The target is a GNAT family acetyltransferase from Rhodospirillales.

Target sequence: MKIIGFRAEHLENLTLQPAQSDMARYMSQSYGTALAQSGNAFTAIKGGRVLGCAGVELIWANRGIAWSLLGKMTGPEMLGIHRRVSEFLNKQSLRRIEMTVDAAHTAGHRWARMLGFQLEGRLQAYTPEGRDCDLYARIKR

Starting minibinder sequence: SEERLNEFEEKLERLYRRARKTKDKKKFRLFRKYYRQARRKLRRLKDNPELRSEEAIENLEDDLDDLEDIADAIDEGEDLSPFL

Modelled complex:
């Protein structure tokens, strides 16, 4: 797979995994443009197919929010994504990187732990649809 | 081209030699599954020059990249069970 800089048009050719399918309602050019403005994001491509996108948005000094949008892929492809996301996170010079996982998304919780995130708490009624999420943080002391 | 396919064959066999050194039979079975698929594609392209489209060559190169990720993960002692 090739790693390139994230661009808003990469979202147009991305069919999200079922656990993220609700995000399709919000995946517009303006949403992609907002994510791209940080300049701290990448896209993984294989044979012209967008596998997924990931990035870290700075909130304030030493605090960032990690995000990812993943398409359907094979196990070996997901291993490749995991390894590249891990490298990306390790290169961030932030004391705190946080992310959220939908409370019902079992695979997302597992992947957050594999990336070195730790659970901090339940975010009640968090999504626009009123679903709960869990807050995870990755701390570099 | 035939030269590029010979390079892919050499890389494929190098990755196999790396992966088979593991004592973890479960990890090696994962590698071997995708190795056999890539090896079959390689043999077909070598035997049938008319099938050597740019898409087919890139598809095989992508398979080798996946195998390299598996081999590297094995060398680093990663738990591969989530990706099975």
């Amino acid at each position: 797979m090739k790693i390139i800089g994230f661009r808003a048009e990469h979202l147009e050719n991305l069919t999200l995994q079922p656990a993220q399918s609700d995000m399709a309602r919000y995946m517009s050019q303006s949403y992609g443009t907002a994510l791209a403005q940080s300049g701290n994001a990448f896209t993984a491509i294989k044979g012209g197919r967008v596998l997924g996108c990931a990035g870290v948005e700075l909130i304030w000094a030493n605090r960032g929010i990690a995000w990812s949008l993943l398409g359907k892929m094979t196990g070996p492809e997901m291993l490749g994504i995991h390894r590249r996301v891990s490298e990306f996170l390790n290169k961030q010079s932030l004391r705190r990187i946080e992310m959220t996982v939908d409370a019902a998304h079992t695979a997302g919780h597992r992947w957050a732990r594999m990336l070195g995130f730790q659970l901090e708490g339940r975010l009640q009624a968090y999504t626009p649809e009123g679903r709960d999420c869990d807050l995870y943080a990755r701390i570099k002391r | 081209s035939e030269e590029r396919l010979n390079e892919f064959e050499e890389k494929l066999e190098r990755l196999y030699r790396r992966a088979r050194k593991t004592k973890d039979k479960k990890k090696f079975r994962l590698f071997r599954k995708y190795y056999r698929q890539a090896r079959r594609k390689l043999r077909r392209l070598k035997d049938n020059p008319e099938l050597r489209s740019e898409e087919a060559i890139e598809n095989l190169e992508d398979d080798l990249d996946d195998l390299e990720d598996i081999a590297d993960a094995i060398d680093e002692g990663e738990d591969l069970s989530p990706f099975l």

Every complex described here was modeled, so structures and binding outcomes alike are predictions rather than measurements.

## Mutant 1: D65N and S81G

The first mutant combined D65N with S81G, and its predicted binding was far weaker than that of the starting design. Binder Asp65, in the third helix, had only grazed target Met1, while Ser81, in the C-terminal loop, had no consistent partner. The mutant could not be placed reliably on the target, a result those sparse contacts did not explain.

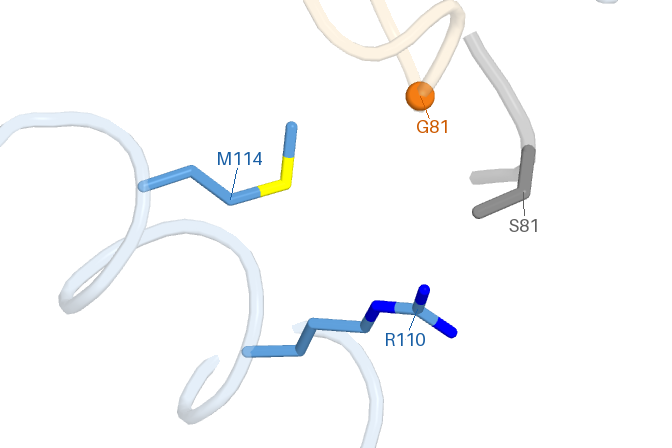
S81G near target Arg110 and Met114, overlaid on the earlier pose, with the old side chain gray, the new one orange and target residues blue. Dashes in these pictures mark polar contacts in a single prediction; only those that persist from model to model count as bonds in the text.

## Mutant 2: A73P

Here A73P sharply lowered predicted binding. Binder Ala73 had rested against target Leu79, and with proline no dependable binding mode emerged. Proline lacks the amide hydrogen needed for helical hydrogen bonding, so it may have distorted the third helix where it meets the target.

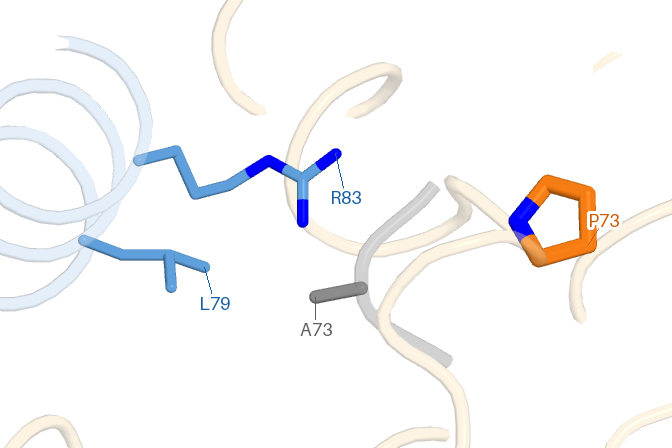
A73P beside target Leu79 and Arg83, overlaid on the earlier pose.

## Mutant 3: D62N and S81R

D62N and S81R were examined together, and they enhanced modeled binding. In the third helix, binder Asn62 lay against target Lys46 as the aspartate had, and Arg81, like the serine, found no lasting partner. The new contacts came from binder Leu84, which settled against target Gly75 and Pro76. Better seating of the tail may account for the gain, though neither mutation could be credited alone. This mutant became the incumbent.

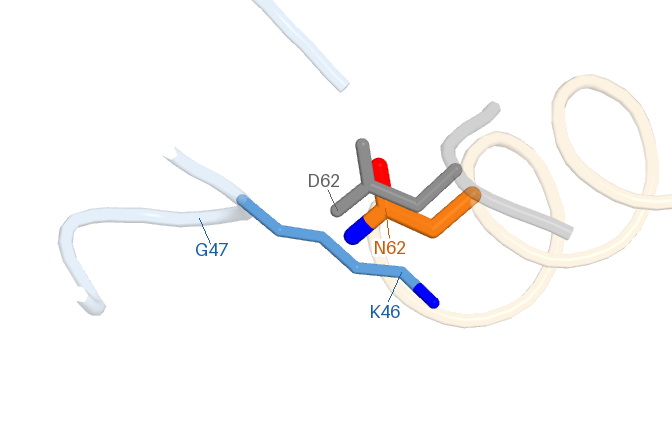
D62N with target Lys46 and Gly47.

## Mutant 4: D69K and F83W

When D69K and F83W were made, the binder's predicted affinity fell steeply, and its placement became uncertain. In the incumbent, Asp69 formed a salt bridge from the third helix to target Arg84, while Phe83 nestled among target Met78, Leu79, His82 and Met114. Lysine could have turned attraction into repulsion, and tryptophan could have overfilled the hydrophobic site. Either might have been enough.

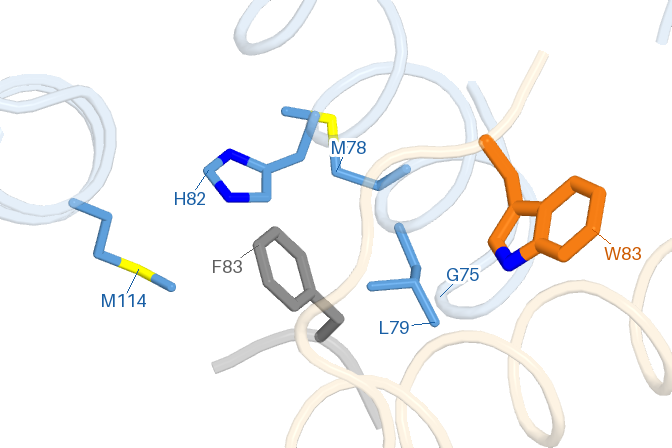
F83W among target Gly75, Met78, Leu79, His82 and Met114, overlaid on the earlier pose.

## Mutant 5: D65K and I70M

Once D65K and I70M were introduced, the design became a much weaker binder in the model, with no trustworthy pose. The incumbent's Ile70, in the third helix, covered target Pro76 and Leu79, whereas its Asp65 just brushed target Met1. Flexible methionine may have fitted that patch less well than compact isoleucine, but the charge reversal at 65 could also have contributed.

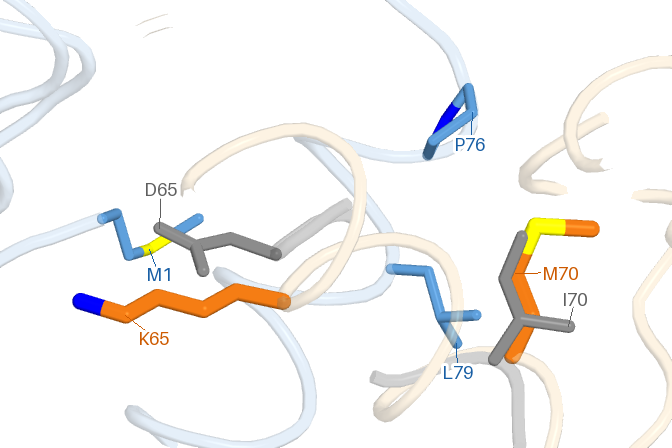
I70M and D65K with target Met1, Pro76 and Leu79.

## Mutant 6: I70L and F83N

The binder was changed by I70L and F83N, and a severe impairment of predicted binding followed. The model no longer settled on a complex. Both original residues had touched target Leu79, with Ile70 also reaching target Pro76 and Phe83 reaching target Met78, His82 and Met114. Small, polar asparagine probably replaced the aromatic ring poorly, although leucine's different branching may have mattered too.

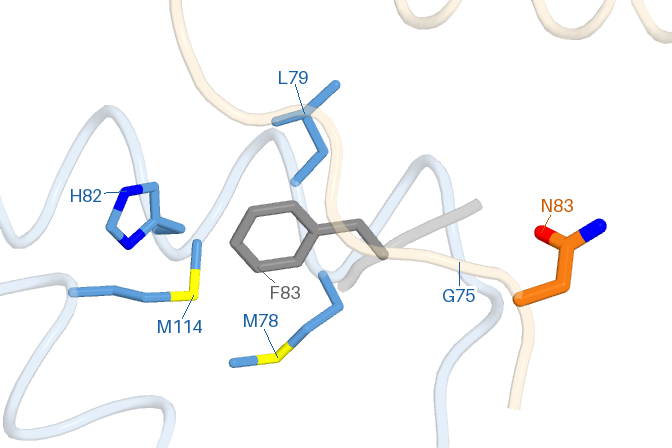
F83N among target Gly75, Met78, Leu79, His82 and Met114, overlaid on the earlier pose.

## Mutant 7: L84N

The L84N mutant was assessed next, and its computed binding was far weaker than the incumbent's. Leu84, the binder's last residue, had lain across target Gly75 and Pro76, but asparagine kept no regular contact. Glycine and proline offer a shallow, largely nonpolar surface, which presumably suited leucine better than an amide that favors water.

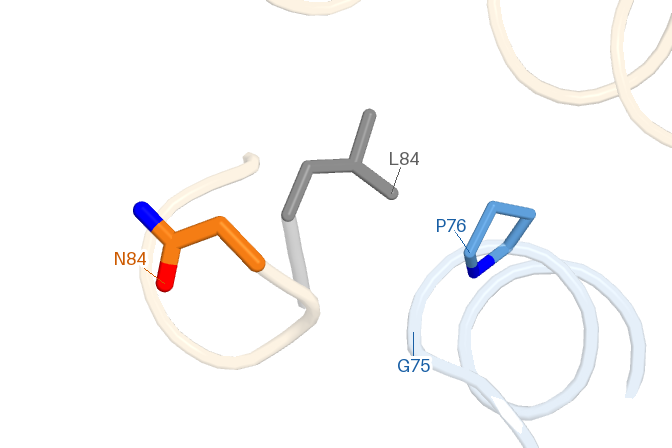
L84N with target Gly75 and Pro76.

## Mutant 8: D66M

Here D66M greatly lowered expected binding. From the third helix, binder Asp66 had formed a salt bridge with target Lys46 while touching target Pro76. The mutant had no well-defined position on the target. Methionine can offer nonpolar contact but cannot pair with a charge, which suggests that the salt bridge was important.

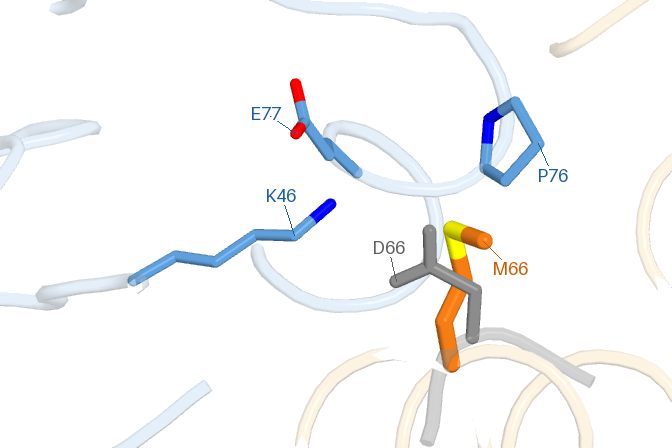
D66M with target Lys46, Pro76 and Glu77.

## Mutant 9: E76K and L80F

E76K and L80F were examined as a pair, and they diminished predicted binding. Binder Glu76, at the end of the third helix, had formed a salt bridge with target Arg83, and lysine put a positive charge there instead. In the loop, Phe80 kept leucine's contact with target Leu79. Binder Asp69 gained a bridge to target Arg83, and binder Phe83 reached target Trp111. Repulsion may have outweighed these additions, though the two mutations were not separated.

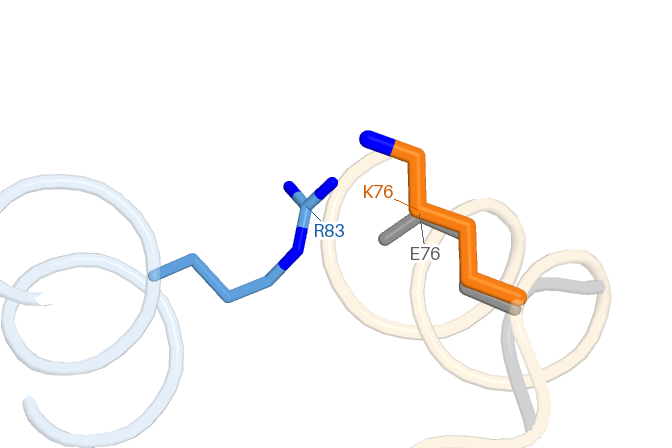
E76K with target Arg83.

## Mutant 10: N62Q and I70V

With N62Q and I70V in place, modeled affinity dropped a long way. Binder Gln62 stayed against target Lys46 and added a hydrogen bond to the backbone of target Gly47, while Val70 still touched target Pro76 and Leu79. Binder Asp63 gained a salt bridge to target Lys46 and Asp69 met target Arg83, but Asp66 lost touch with target Pro76. The contacts did not readily explain so large a loss, though the smaller valine may have fitted more loosely.

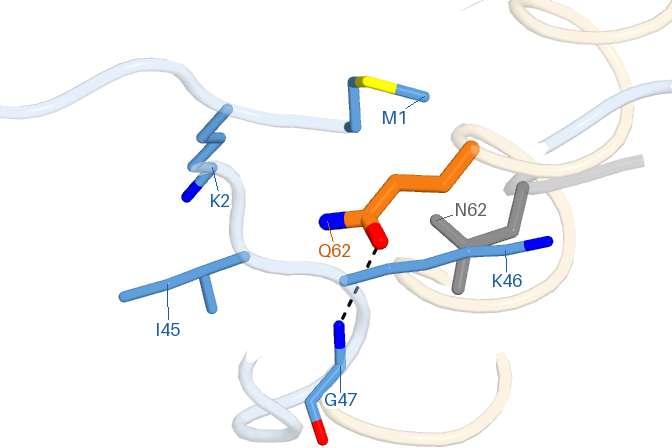
N62Q with target Met1, Lys2, Ile45, Lys46 and Gly47.

## Mutant 11: A73L

Once A73L was introduced, the design was predicted to be a far weaker binder and could not be positioned with any certainty. Alanine's methyl group already reached target Leu79. Leucine probably needed more room than that gap allowed, so extra hydrophobic bulk brought no benefit.

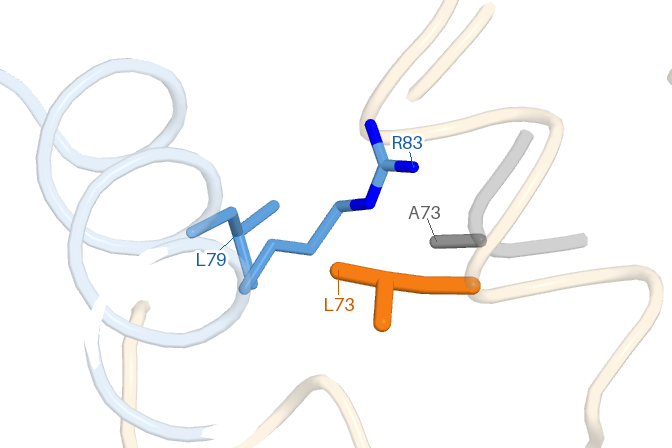
A73L with target Leu79 and Arg83.

## Mutant 12: D72E

The binder was changed by D72E, with essentially no net effect on computed binding. Asp72, in the third helix, had only skimmed target Arg83, and the longer glutamate formed a salt bridge with it. However, binder Glu78 lost its own bridge to that arginine. One ion pair apparently replaced another, and the incumbent was retained.

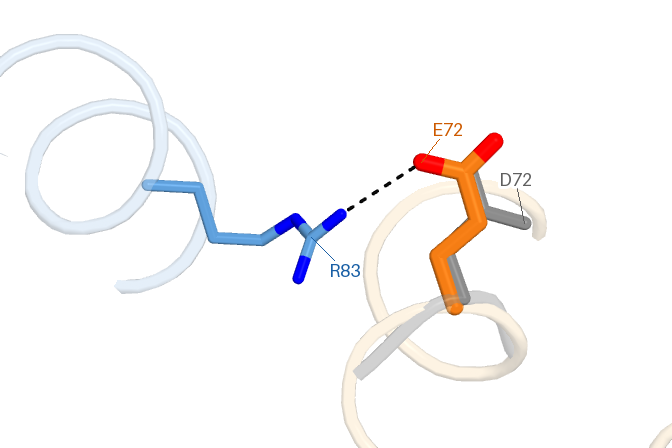
D72E with target Arg83.

## Mutant 13: I70K

I70K was assessed on its own, and predicted binding was much weaker than the incumbent's. No credible pose remained. Isoleucine had covered target Pro76 and Leu79, neither of which can compensate a buried charge. This single mutation supported the idea that binder position 70 needs a well-fitting nonpolar side chain.

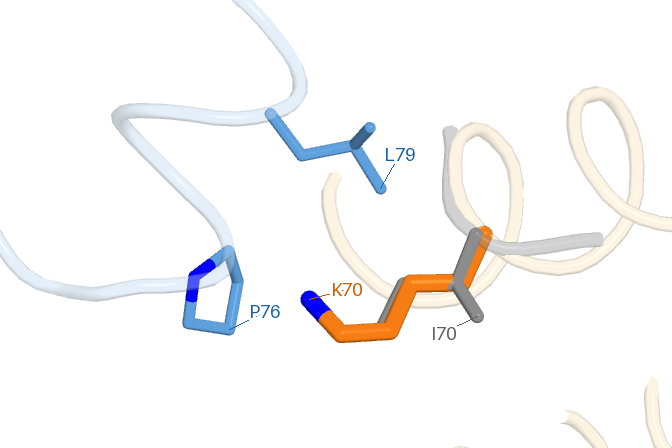
I70K beside target Pro76 and Leu79, overlaid on the earlier pose.

## Mutant 14: Y34A

Here Y34A lowered modeled binding drastically, leaving the binder's placement unresolved. Tyr34 had reached from the binder's second helix to target Pro76. Aromatic rings pack well against proline, and alanine probably left too little surface to do the same job.

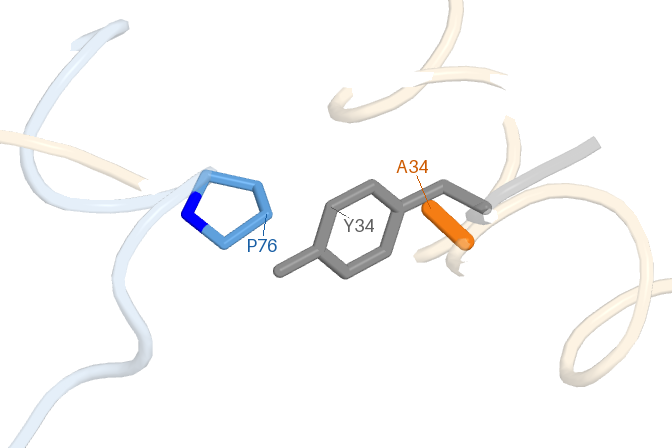
Y34A with target Pro76.

## Mutant 15: Y34V

Y34V was then examined, and it strongly diminished predicted binding. Valine still touched target Pro76, and binder Asp69 picked up a contact with target Arg83, but binder Leu84 came away from target Gly75 and Pro76. Simply reaching the proline was apparently insufficient, and tyrosine's broad ring may also have helped keep the tail seated.

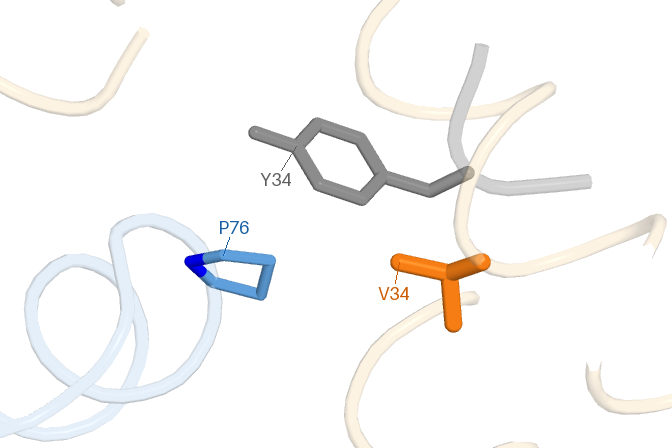
Y34V with target Pro76.

## Mutant 16: D65I and A73Y

Where D65I and A73Y were made, expected affinity plunged, and no reliable complex was obtained. Binder Asp65 had made only marginal contact with target Met1, whereas Ala73 sat directly against target Leu79. Crowding by tyrosine would fit the earlier leucine result, although a contribution from Ile65 could not be excluded.

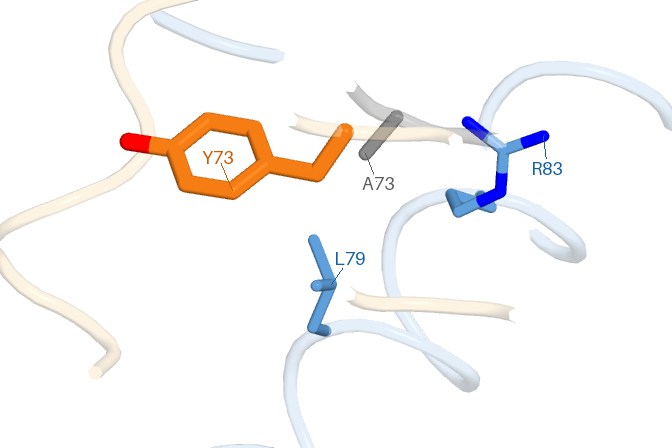
A73Y with target Leu79 and Arg83.

## Mutant 17: Y34H and P82A

Once Y34H and P82A were introduced, the design became a far weaker binder by prediction. Binder His34 still met target Pro76, and Ala82, in the tail, still met target Met114, so the contacts gave no clear explanation. Histidine's smaller, more polar ring may have covered less surface, or losing proline may have loosened the loop.

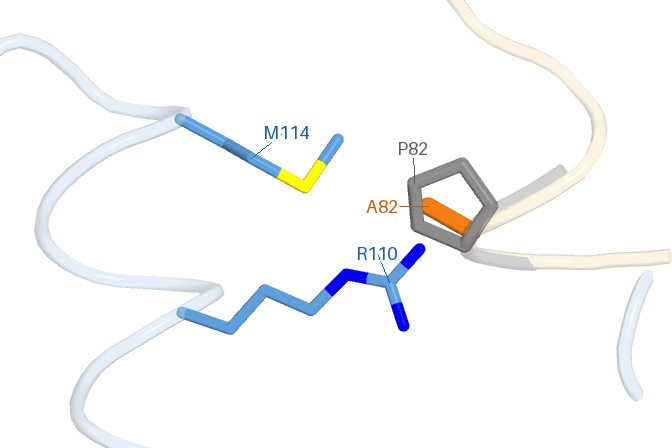
P82A with target Arg110 and Met114.

## Mutant 18: L60I and E78M

The binder was changed by L60I and E78M, and predicted binding improved. Position 60, in the third helix, stayed clear of the target with either residue. In the loop, binder Met78 traded glutamate's salt bridge with target Arg83 for packing against target His82 and Arg83. Binder Asp69 now formed a bridge to that arginine, Asp72 leaned against it, and Asp65 hydrogen-bonded to the backbone of target Met1. Binder Leu80 lost contact with target Leu79.

Methionine may have added nonpolar contact while other acids satisfied the arginine, but its effect was not isolated from that of L60I. Both mutations were carried forward in the new incumbent.

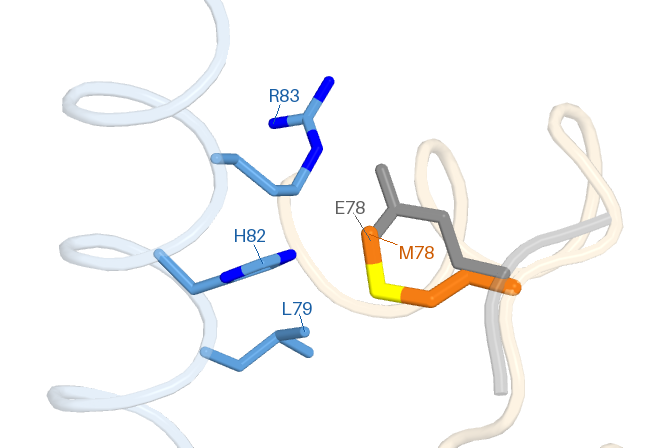
E78M with target Leu79, His82 and Arg83.

## Mutant 19: A73S

The A73S mutant was assessed, and its predicted binding was stronger than the incumbent's. Binder Ser73 preserved alanine's contact with target Leu79 and added a hydrogen bond to target Arg83. Binder Asp69 gained packing against that arginine as Asp72 lost it. Serine was probably small enough for a space that had not accepted leucine, while supplying a useful hydroxyl. The mutation was kept.

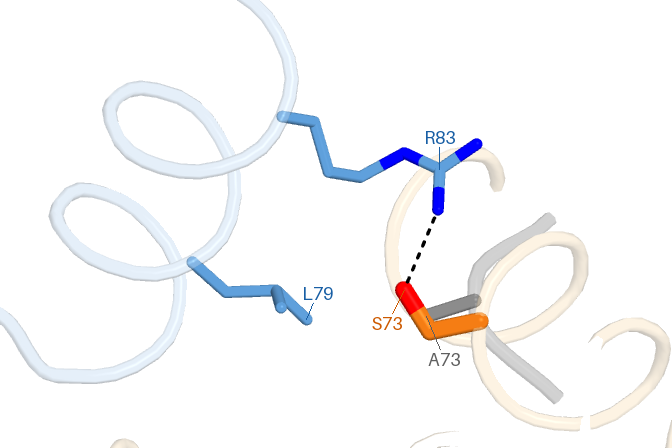
A73S with target Leu79 and Arg83.

## What the predictions favor

The best design overall was mutant 19, which carried L60I, D62N, A73S, E78M and S81R. It had a confidently modeled interface and was predicted to bind far better than the starting design.

Final sequence: SEERLNEFEEKLERLYRRARKTKDKKKFRLFRKYYRQARRKLRRLKDNPELRSEEAIENIENDLDDLEDIADSIDEGMDLRPFL

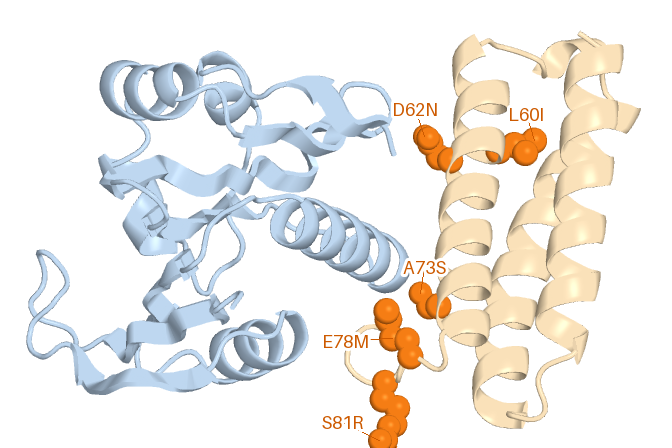
The final complex, with the target pale blue, the binder pale orange and side chains that differ from the start as orange spheres.

The predictions favored close nonpolar coverage of the target's helical surface around Pro76 and Leu79. On the binder, that meant a large aromatic ring at Tyr34, isoleucine at 70 and a hydrophobic Leu84 over target Gly75 and Pro76. Binder Phe83 occupied the site formed by target Met78, Leu79, His82 and Met114, with binder Pro82 and Met78 alongside, though those three positions were only ever changed together with others.

Around this patch, the models favored acidic partners for the target's basic residues: binder Asp66 for Lys46, Asp69 for Arg83 and Arg84, and Glu76 for Arg83. Binder position 73 was best filled by a small side chain able to hydrogen-bond with target Arg83. At the edge, binder Asn62 lay against target Lys46, and Asp65 engaged the backbone of target Met1.

The predictions argued against bulk or proline at binder position 73, smaller side chains at 34, charge at 70, a polar residue at 84 and loss of the acid at 66. Paired mutations also cautioned against lysines facing the target's arginines. Further acidic contact with target Arg83 brought no predicted gain when it merely replaced an existing salt bridge.